Nanobody variants against archaeal ribosomal protein uL13

The target is large ribosomal subunit protein uL13, from Archaea.

Target sequence: MKVALMSEQSITVFDADGMIAGRLAAKMAKAALMGNHVVVVNVEKAIITGDRRTVIDAYKTKREIRNSANPTKGPFHEKRPDRMFRRMVRGMLPWSTPRARAAYKRVRVFIGVPGEFAGNEKTVLEDSRYRSPRRKHVTMGDLSHELGWTGLEVA

Starting nanobody, numbered sequentially along the chain: EVQLVESGGGLVQPGGSLRLSCAASGFIFDLFFMSWVRQAPGKGLEWVATITGGDRYSDYVDSVKGRFTISRDNAKKSLYLQMNSLRAEDTAVYYCARGGFFSDRFDYRGQGTLVTVSS

Structure prediction before any mutation:
Amino acid sequence: MKVALMSEQSITVFDADGMIAGRLAAKMAKAALMGNHVVVVNVEKAIITGDRRTVIDAYKTKREIRNSANPTKGPFHEKRPDRMFRRMVRGMLPWSTPRARAAYKRVRVFIGVPGEFAGNEKTVLEDSRYRSPRRKHVTMGDLSHELGWTGLEVA
Amino acid sequence: EVQLVESGGGLVQPGGSLRLSCAASGFIFDLFFMSWVRQAPGKGLEWVATITGGDRYSDYVDSVKGRFTISRDNAKKSLYLQMNSLRAEDTAVYYCARGGFFSDRFDYRGQGTLVTVSS
């Protein structure tokens, strides 16, 4: 018997499409620390602000530095946008505490919308929305492909 | 290589409607914001509208709000601009662009499509 999904009343599904990744990740960390179970969908469409080439080059540089240090945290070793975002959330948690480690377990992140959440209402956090469409940016999916991820087809 | 091919322009009377299309290839369409920009005769480029990769959010220059609707079909790798209640000042060559207008690249790949609004 397929177990009913986690109670919709105890799980909030957040849509990352068009959201500023850093702002959204901070909100997810806060919600998880308060005990909430959060699901983030469409994470490949989340936004990192800044010049595309500059952002991509910075991530490549940080991966090299982190490879020579303790790489137990940070999104820079992940190629997949879902894992990269989840690591950003981890970076916003006070990791020295068991409470933060428990909170991290409450955060689930997905590329696209998995079938188990297709019927859920998707919450949009307006204070994390990218409101400056003319300004320079890169999506997490585009960044991930530049870092070596192969999960989406070129058109 | 990135290719963007605009179509659907033409001559229309004030108050009329047109629907512009843009066929995209050479990149992962869903991962990019897409924009329409326009250039009136003798003028510089003007940003018209932008839509997010998942089409959840769009924004418009004030002069076209309520009259123009940007949309996309990610399965067809196509961008659209529905233009209603057209005015003479909407006369311009319309270009499809990848990303925001001032993104790190100017991705005008076709010749654009001319919209003329005149009596």

Every structure and binding outcome here is a prediction drawn from a modelled interface, not a measurement.

1. Q: The binder's Arg56, in CDR2, forms a salt bridge with target Asp15 and rests against Val124. What does Arg56Gln do? A: It makes a far poorer predicted binder than the start, with no reliable placement on the target. Losing the charge pair probably costs more than this interface can bear.

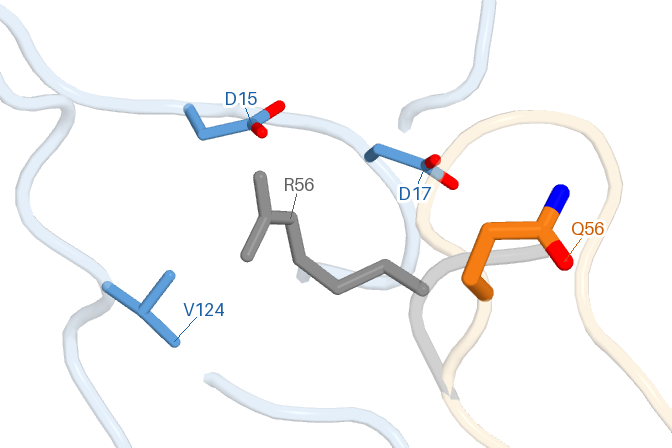
Arg56Gln laid onto the starting pose, with the old side chain gray, the new one orange, and target Asp15, Asp17 and Val124 blue. Here and below, any dashes link polar atoms that lie close in one sampled model; the text follows the consensus of the predictions, so the two can differ.

2. Q: Binder Leu31, in CDR1, lies against target Glu44, Gly141 and Leu152, while CDR3's Gly100 grazes target Pro133, Arg134 and His137. How does Leu31Gln + Gly100Ile fare? A: This candidate is a much poorer predicted binder. No dependable pose emerges, so the effects of new polarity at 31 and new bulk at 100 remain unresolved.

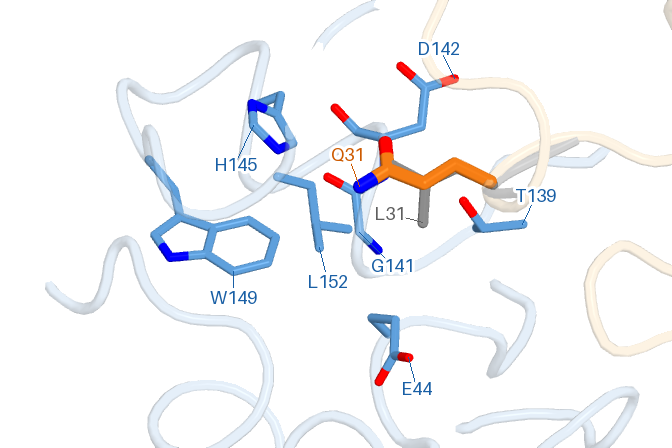
Leu31Gln overlaid on the earlier pose, near target Glu44, Gly141 and Leu152.

3. Q: CDR1's Asp30 brushes target Lys45, and binder Leu31 sits against target Glu44, Gly141 and Leu152. What follows from Asp30Tyr + Leu31Lys? A: Predicted binding is far poorer, and the complex cannot be modelled with confidence. Partly burying a lysine or removing an acid near target Lys45 could be responsible.

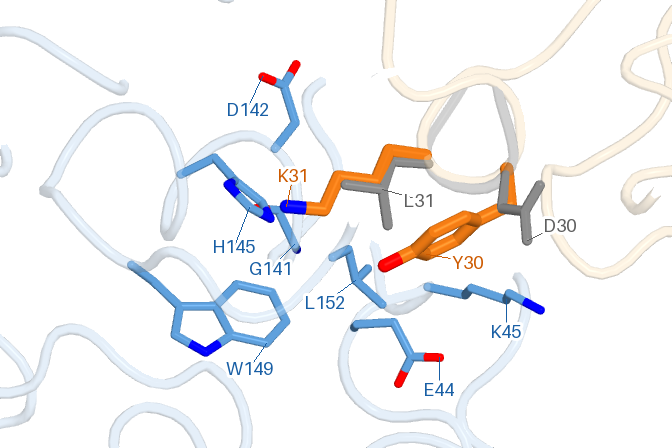
Asp30Tyr + Leu31Lys on the earlier pose, with target Glu44, Lys45 and Leu152.

4. Q: Gly54, in CDR2, makes only glancing contact with target Asp17 and Lys45. What happens with Gly54Glu? A: The result is a far poorer predicted binder that lacks a trustworthy pose. Glutamate may crowd the loop and repel target Asp17.

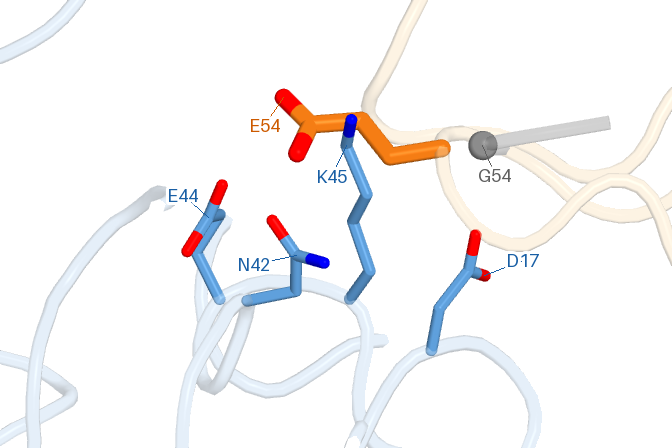
Gly54Glu superimposed on the earlier pose, beside target Asp17, Glu44 and Lys45.

5. Q: CDR2's Tyr57 lies against target Gly18, Met19 and Arg129. What comes of removing its hydroxyl with Tyr57Phe? A: The candidate is a far better predicted binder and replaces the start as the running best. The ring keeps its partners and adds target Val124. Binder Thr52 and the Asp55 backbone now hydrogen-bond to target Asp17, and Thr52 also meets target Gly18. A less polar ring seems to suit this partly hydrophobic patch, letting the loop settle.

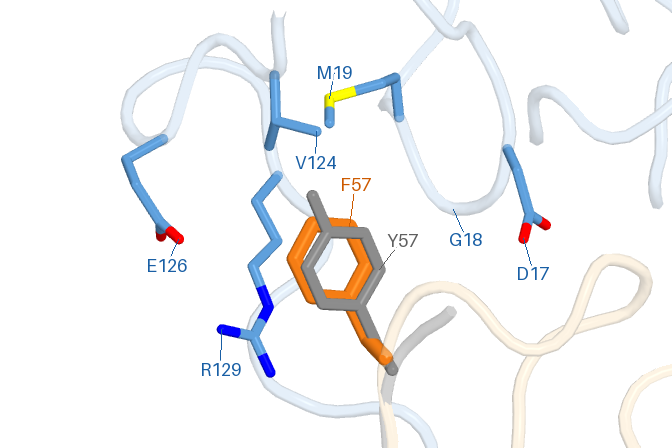
Tyr57Phe among target Gly18, Met19, Val124 and Arg129.

6. Q: Binder Asp30 just reaches target Lys45, and binder Gly100 skims target Pro133, Arg134 and His137. How does Asp30Asn + Gly100Ala compare with the running best? A: It is a poorer predicted binder. Asn30 settles against target Lys45 and Ala100 against target Arg134 and Arg135, but binder Thr52 and Asp55 lose their hydrogen bonds to target Asp17. The added packing may shift CDR2 out of position.

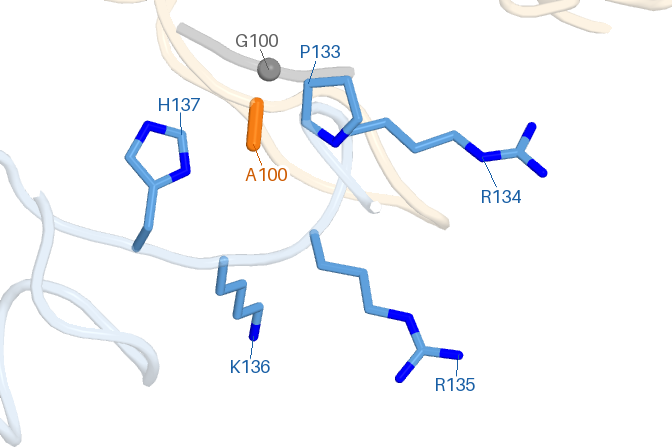
Gly100Ala beside target Pro133, Arg134, Arg135 and His137.

7. Q: CDR2's Asp55 bonds through its backbone to target Asp17, bringing like charges close, and CDR3's Phe102 lies along target Arg134, Arg135 and Lys136. What does Asp55Ser + Phe102Gln do? A: It yields a better predicted binder, and both swaps carry forward. Ser55 keeps the backbone bond, Gln102 retains only target Lys136, and binder Thr50 gains contact with target Arg134. Relief of charge repulsion is a plausible cause, though neither swap is tested alone.

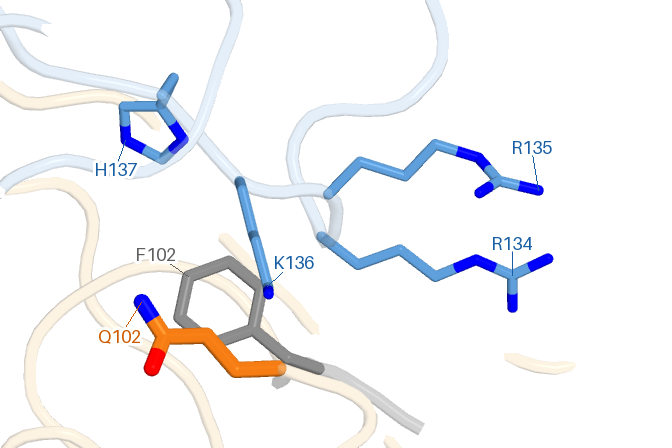
Phe102Gln next to target Arg134, Arg135 and Lys136.

8. Q: Binder Leu31 touches target Glu44, Gly141 and Leu152 and bonds through its backbone to Thr139, as binder Ser55 does to target Asp17. What about Leu31Trp + Ser55Gly? A: Predicted binding is poorer. The backbone bonds survive and Trp31 reaches target His145 and Trp149, but binder Ile28 loses target His145 and binder Phe57 loses target Gly18. The large ring may displace its neighbour, or glycine may loosen CDR2.

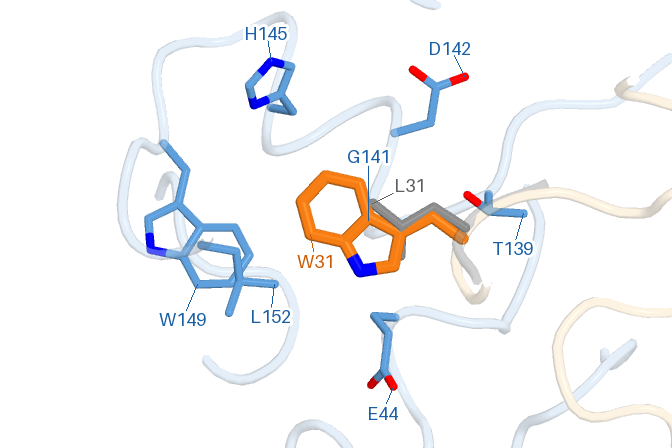
Leu31Trp with target Glu44, His145, Trp149 and Leu152.

9. Q: CDR2's Thr52 hydrogen-bonds to target Asp17 and rests on Gly18. How does Thr52Gln fare? A: A far poorer predicted binder results. Gln52 bonds instead to the backbone of target Tyr130, while binder Gly54 and Ser55 lose their backbone bonds to target Asp17. The short threonine probably holds the loop in register around that aspartate.

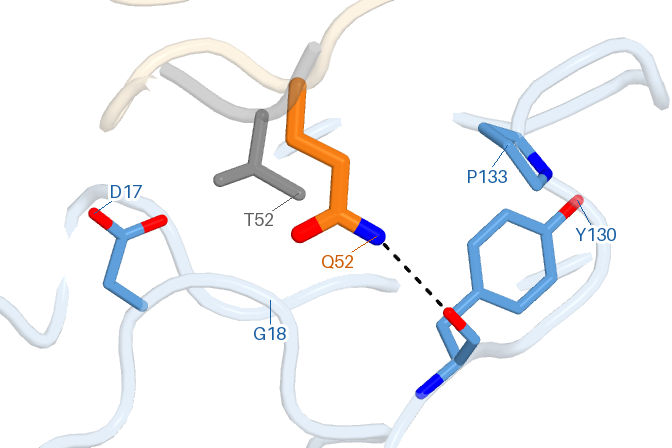
Thr52Gln near target Asp17, Gly18 and Tyr130.

10. Q: The backbone of CDR2's Gly53 hydrogen-bonds to target Asp17. What is the effect of Gly53Tyr? A: This candidate is a far poorer predicted binder, with no convincing placement. An aromatic ring is probably too large for the space.

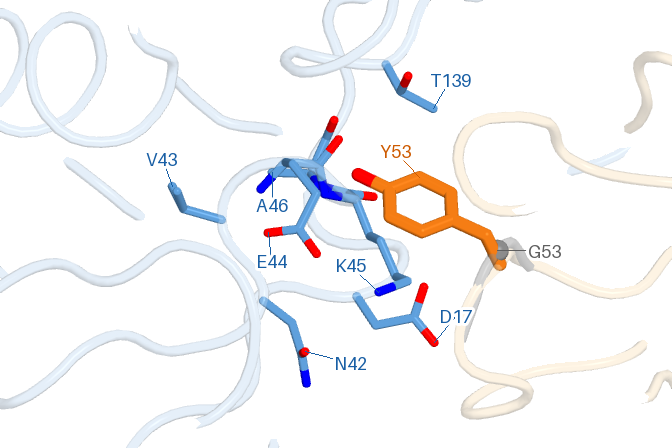
Gly53Tyr laid onto the earlier pose, among target Asp17, Glu44, Lys45 and Thr139.

11. Q: Binder Ser55 also engages target Asp17 through its backbone. What does Ser55Tyr bring? A: It gives a poorer predicted binder. The backbone bond persists, but the ring finds no new partner and binder Thr52 slips off target Gly18. The bulk may disturb the loop without offering anything in return.

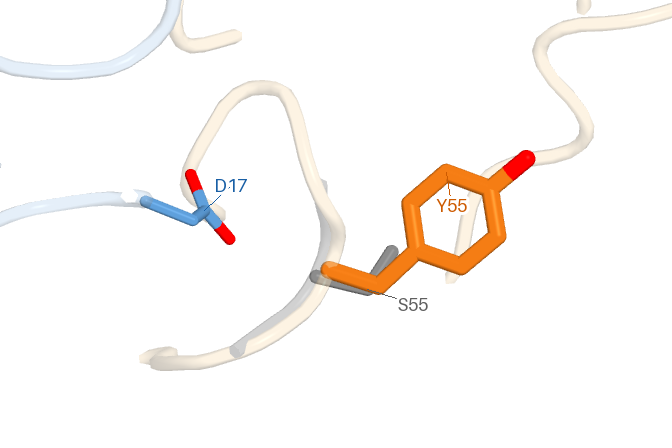
Ser55Tyr beside target Asp17.

12. Q: Gly53Ala adds a methyl group where the binder's backbone bonds to target Asp17. How does it compare? A: It is a better predicted binder and becomes the running best. Ala53 keeps the bond and nestles against target Lys45. In CDR1, Phe27 gains a backbone bond with target Ala155, Leu31 meets target Asp142, and Phe32 meets target Arg52. A methyl apparently fills a gap too small for tyrosine.

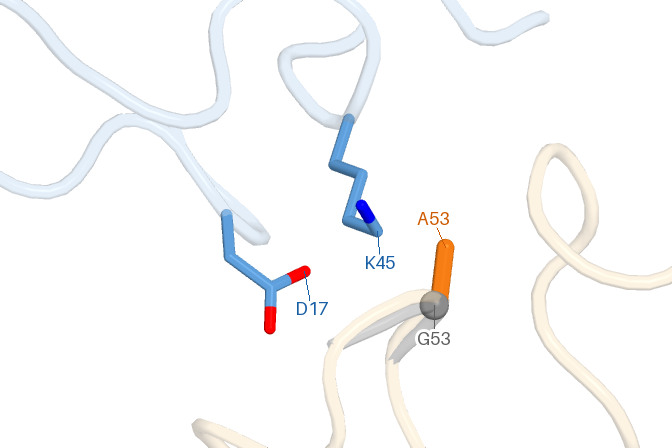
Gly53Ala with target Asp17 and Lys45.

13. Q: Binder Ala53 touches target Lys45, binder Arg56 pairs with target Asp15, and both backbones bond to target Asp17. What follows from Ala53Arg + Arg56Pro? A: Predicted binding is far poorer, and no reliable pose is found. Arginine may overfill position 53, while proline removes both the charge and the backbone NH at 56; either could suffice.

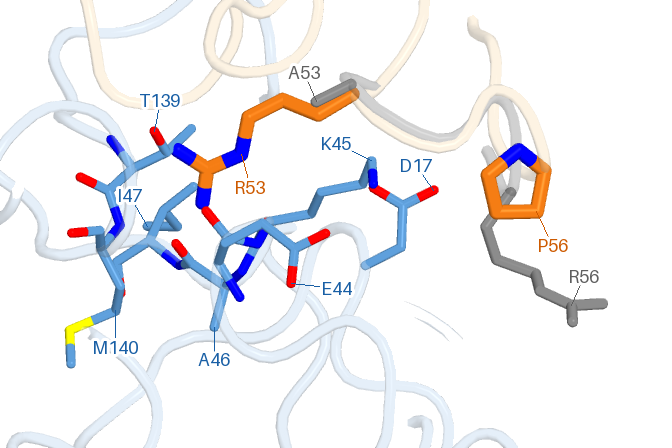
Ala53Arg + Arg56Pro on the earlier pose, near target Asp17, Lys45 and Ile47.

14. Q: In the running best, the Gly54 backbone hydrogen-bonds to target Asp17. What does Gly54Asp do? A: It produces a much poorer predicted binder whose placement is uncertain. As with glutamate, repulsion from target Asp17 is plausible, though the turn may simply need glycine.

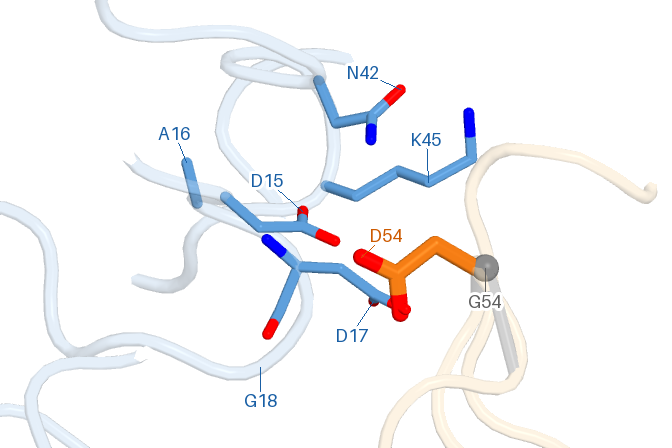
Gly54Asp overlaid on the earlier pose, by target Asp15, Asp17 and Lys45.

15. Q: Binder Arg56 forms a salt bridge with target Asp15 and contacts Asp17 and Val124; binder Gln102 touches target Lys136. How does Arg56Gln + Gln102Tyr fare? A: Predicted binding is about the same, so the running best stands. Gln56 keeps those neighbours and hydrogen-bonds to the backbones of target Asp15 and Asp17, while Tyr102 stays on target Lys136. A better-anchored CDR2 may need the salt bridge less than in candidate 1, although Tyr102 could be compensating.

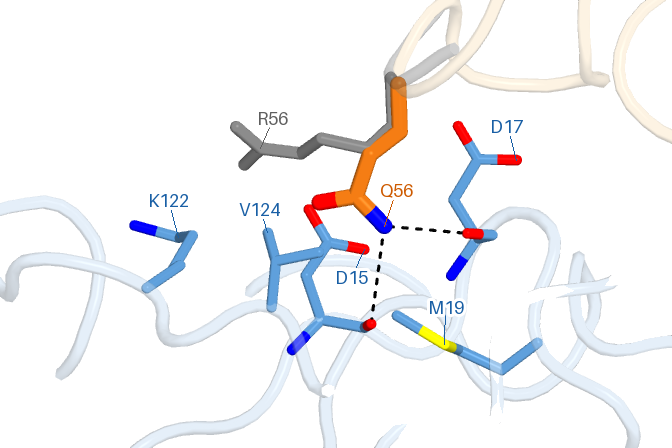
Arg56Gln among target Asp15, Asp17 and Val124.

16. Q: Binder Leu31 now contacts target Glu44, Gly141, Asp142 and Leu152, with a backbone bond to Thr139. What about Leu31Asn? A: It is a comparable predicted binder and is not carried forward. Asn31 gives up target Glu44 and Leu152 but hydrogen-bonds to the backbone of target Gly141. Binder Phe27 loses its bond to target Ala155, and binder Ile28 leaves target Leu152. The new polar contact may offset these losses.

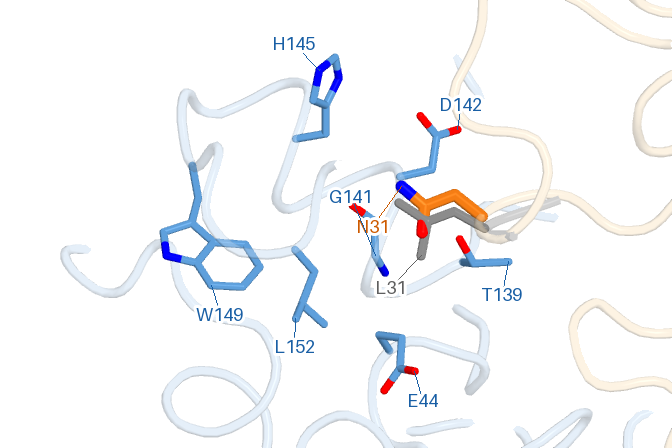
Leu31Asn near target Thr139, Gly141, Asp142 and Leu152.

17. Q: Binder Leu31 occupies that same patch, and CDR1's Phe33 sits against target Ile47, Pro133, His137 and Thr139. What does Leu31Trp + Phe33Met do? A: The candidate is a far poorer predicted binder. Trp31 reaches target His145, Trp149 and Gly151, while Met33 trades target Thr139 for Tyr130. Binder Ile28 loses target His145 and Glu153, and binder Phe27 its bond to target Ala155. Tryptophan may again displace Ile28, but its effect cannot be separated from losing the ring at 33.

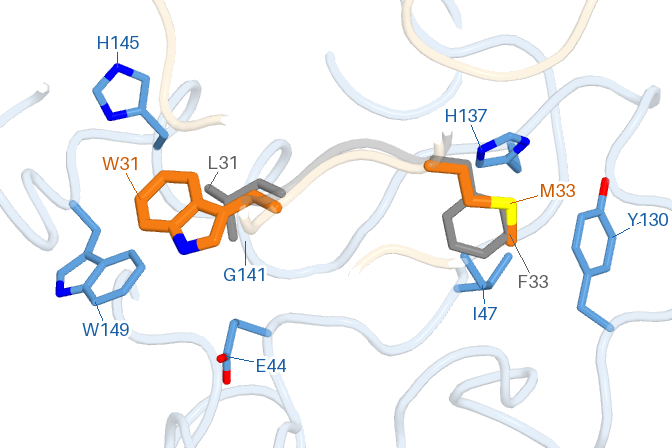
Leu31Trp + Phe33Met with target Ile47, Tyr130, His137, His145 and Trp149.

The overall best is candidate 12, a far better predicted binder than the start, carrying Gly53Ala + Asp55Ser + Tyr57Phe + Phe102Gln.

Its sequence: EVQLVESGGGLVQPGGSLRLSCAASGFIFDLFFMSWVRQAPGKGLEWVATITAGSRFSDYVDSVKGRFTISRDNAKKSLYLQMNSLRAEDTAVYYCARGGFQSDRFDYRGQGTLVTVSS

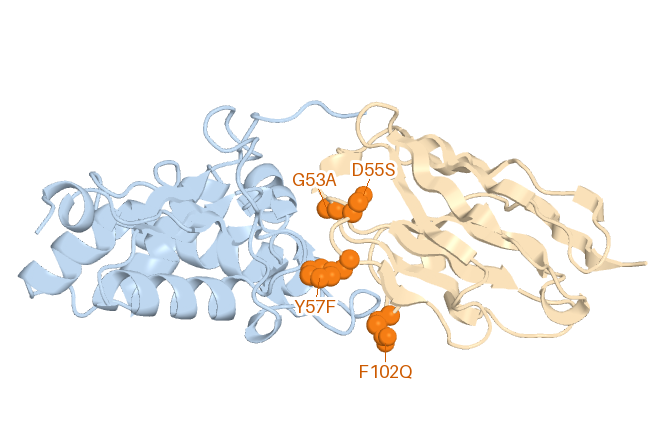
The whole final complex, with the target pale blue, the binder pale orange, and side chains that differ from the start as orange spheres.

The predictions favor a CDR2 that wraps target Asp17 in hydrogen bonds, from binder Thr52 and the backbone of positions 53 to 56. Small residues suit this loop: threonine at 52, alanine at 53, glycine at 54 and, less certainly, serine at 55. Position 57 prefers phenylalanine to tyrosine against target Met19 and Val124. Arginine at 56, paired with target Asp15, is the safer choice, though glutamine is tolerated in one setting.

In CDR1, the favored design sets Ile28 against target His145 and the nearby C-terminal tail, Phe32 against target Arg52 and Asp142, and Phe33 against target Ile47 and His137. Position 31 accepts a medium-sized leucine or asparagine. CDR3 meets target Arg134 through the Phe101 backbone and appears to need no ring at 102.

The predictions disfavor acids at 54, bulky rings at 53 or 55, and the longer glutamine at 52. Tryptophan at 31, proline at 56 and replacements for binder Gly100 also warrant caution, although they appear only in paired swaps. Extra packing tends not to help predicted binding when it costs the hydrogen bonds around target Asp17.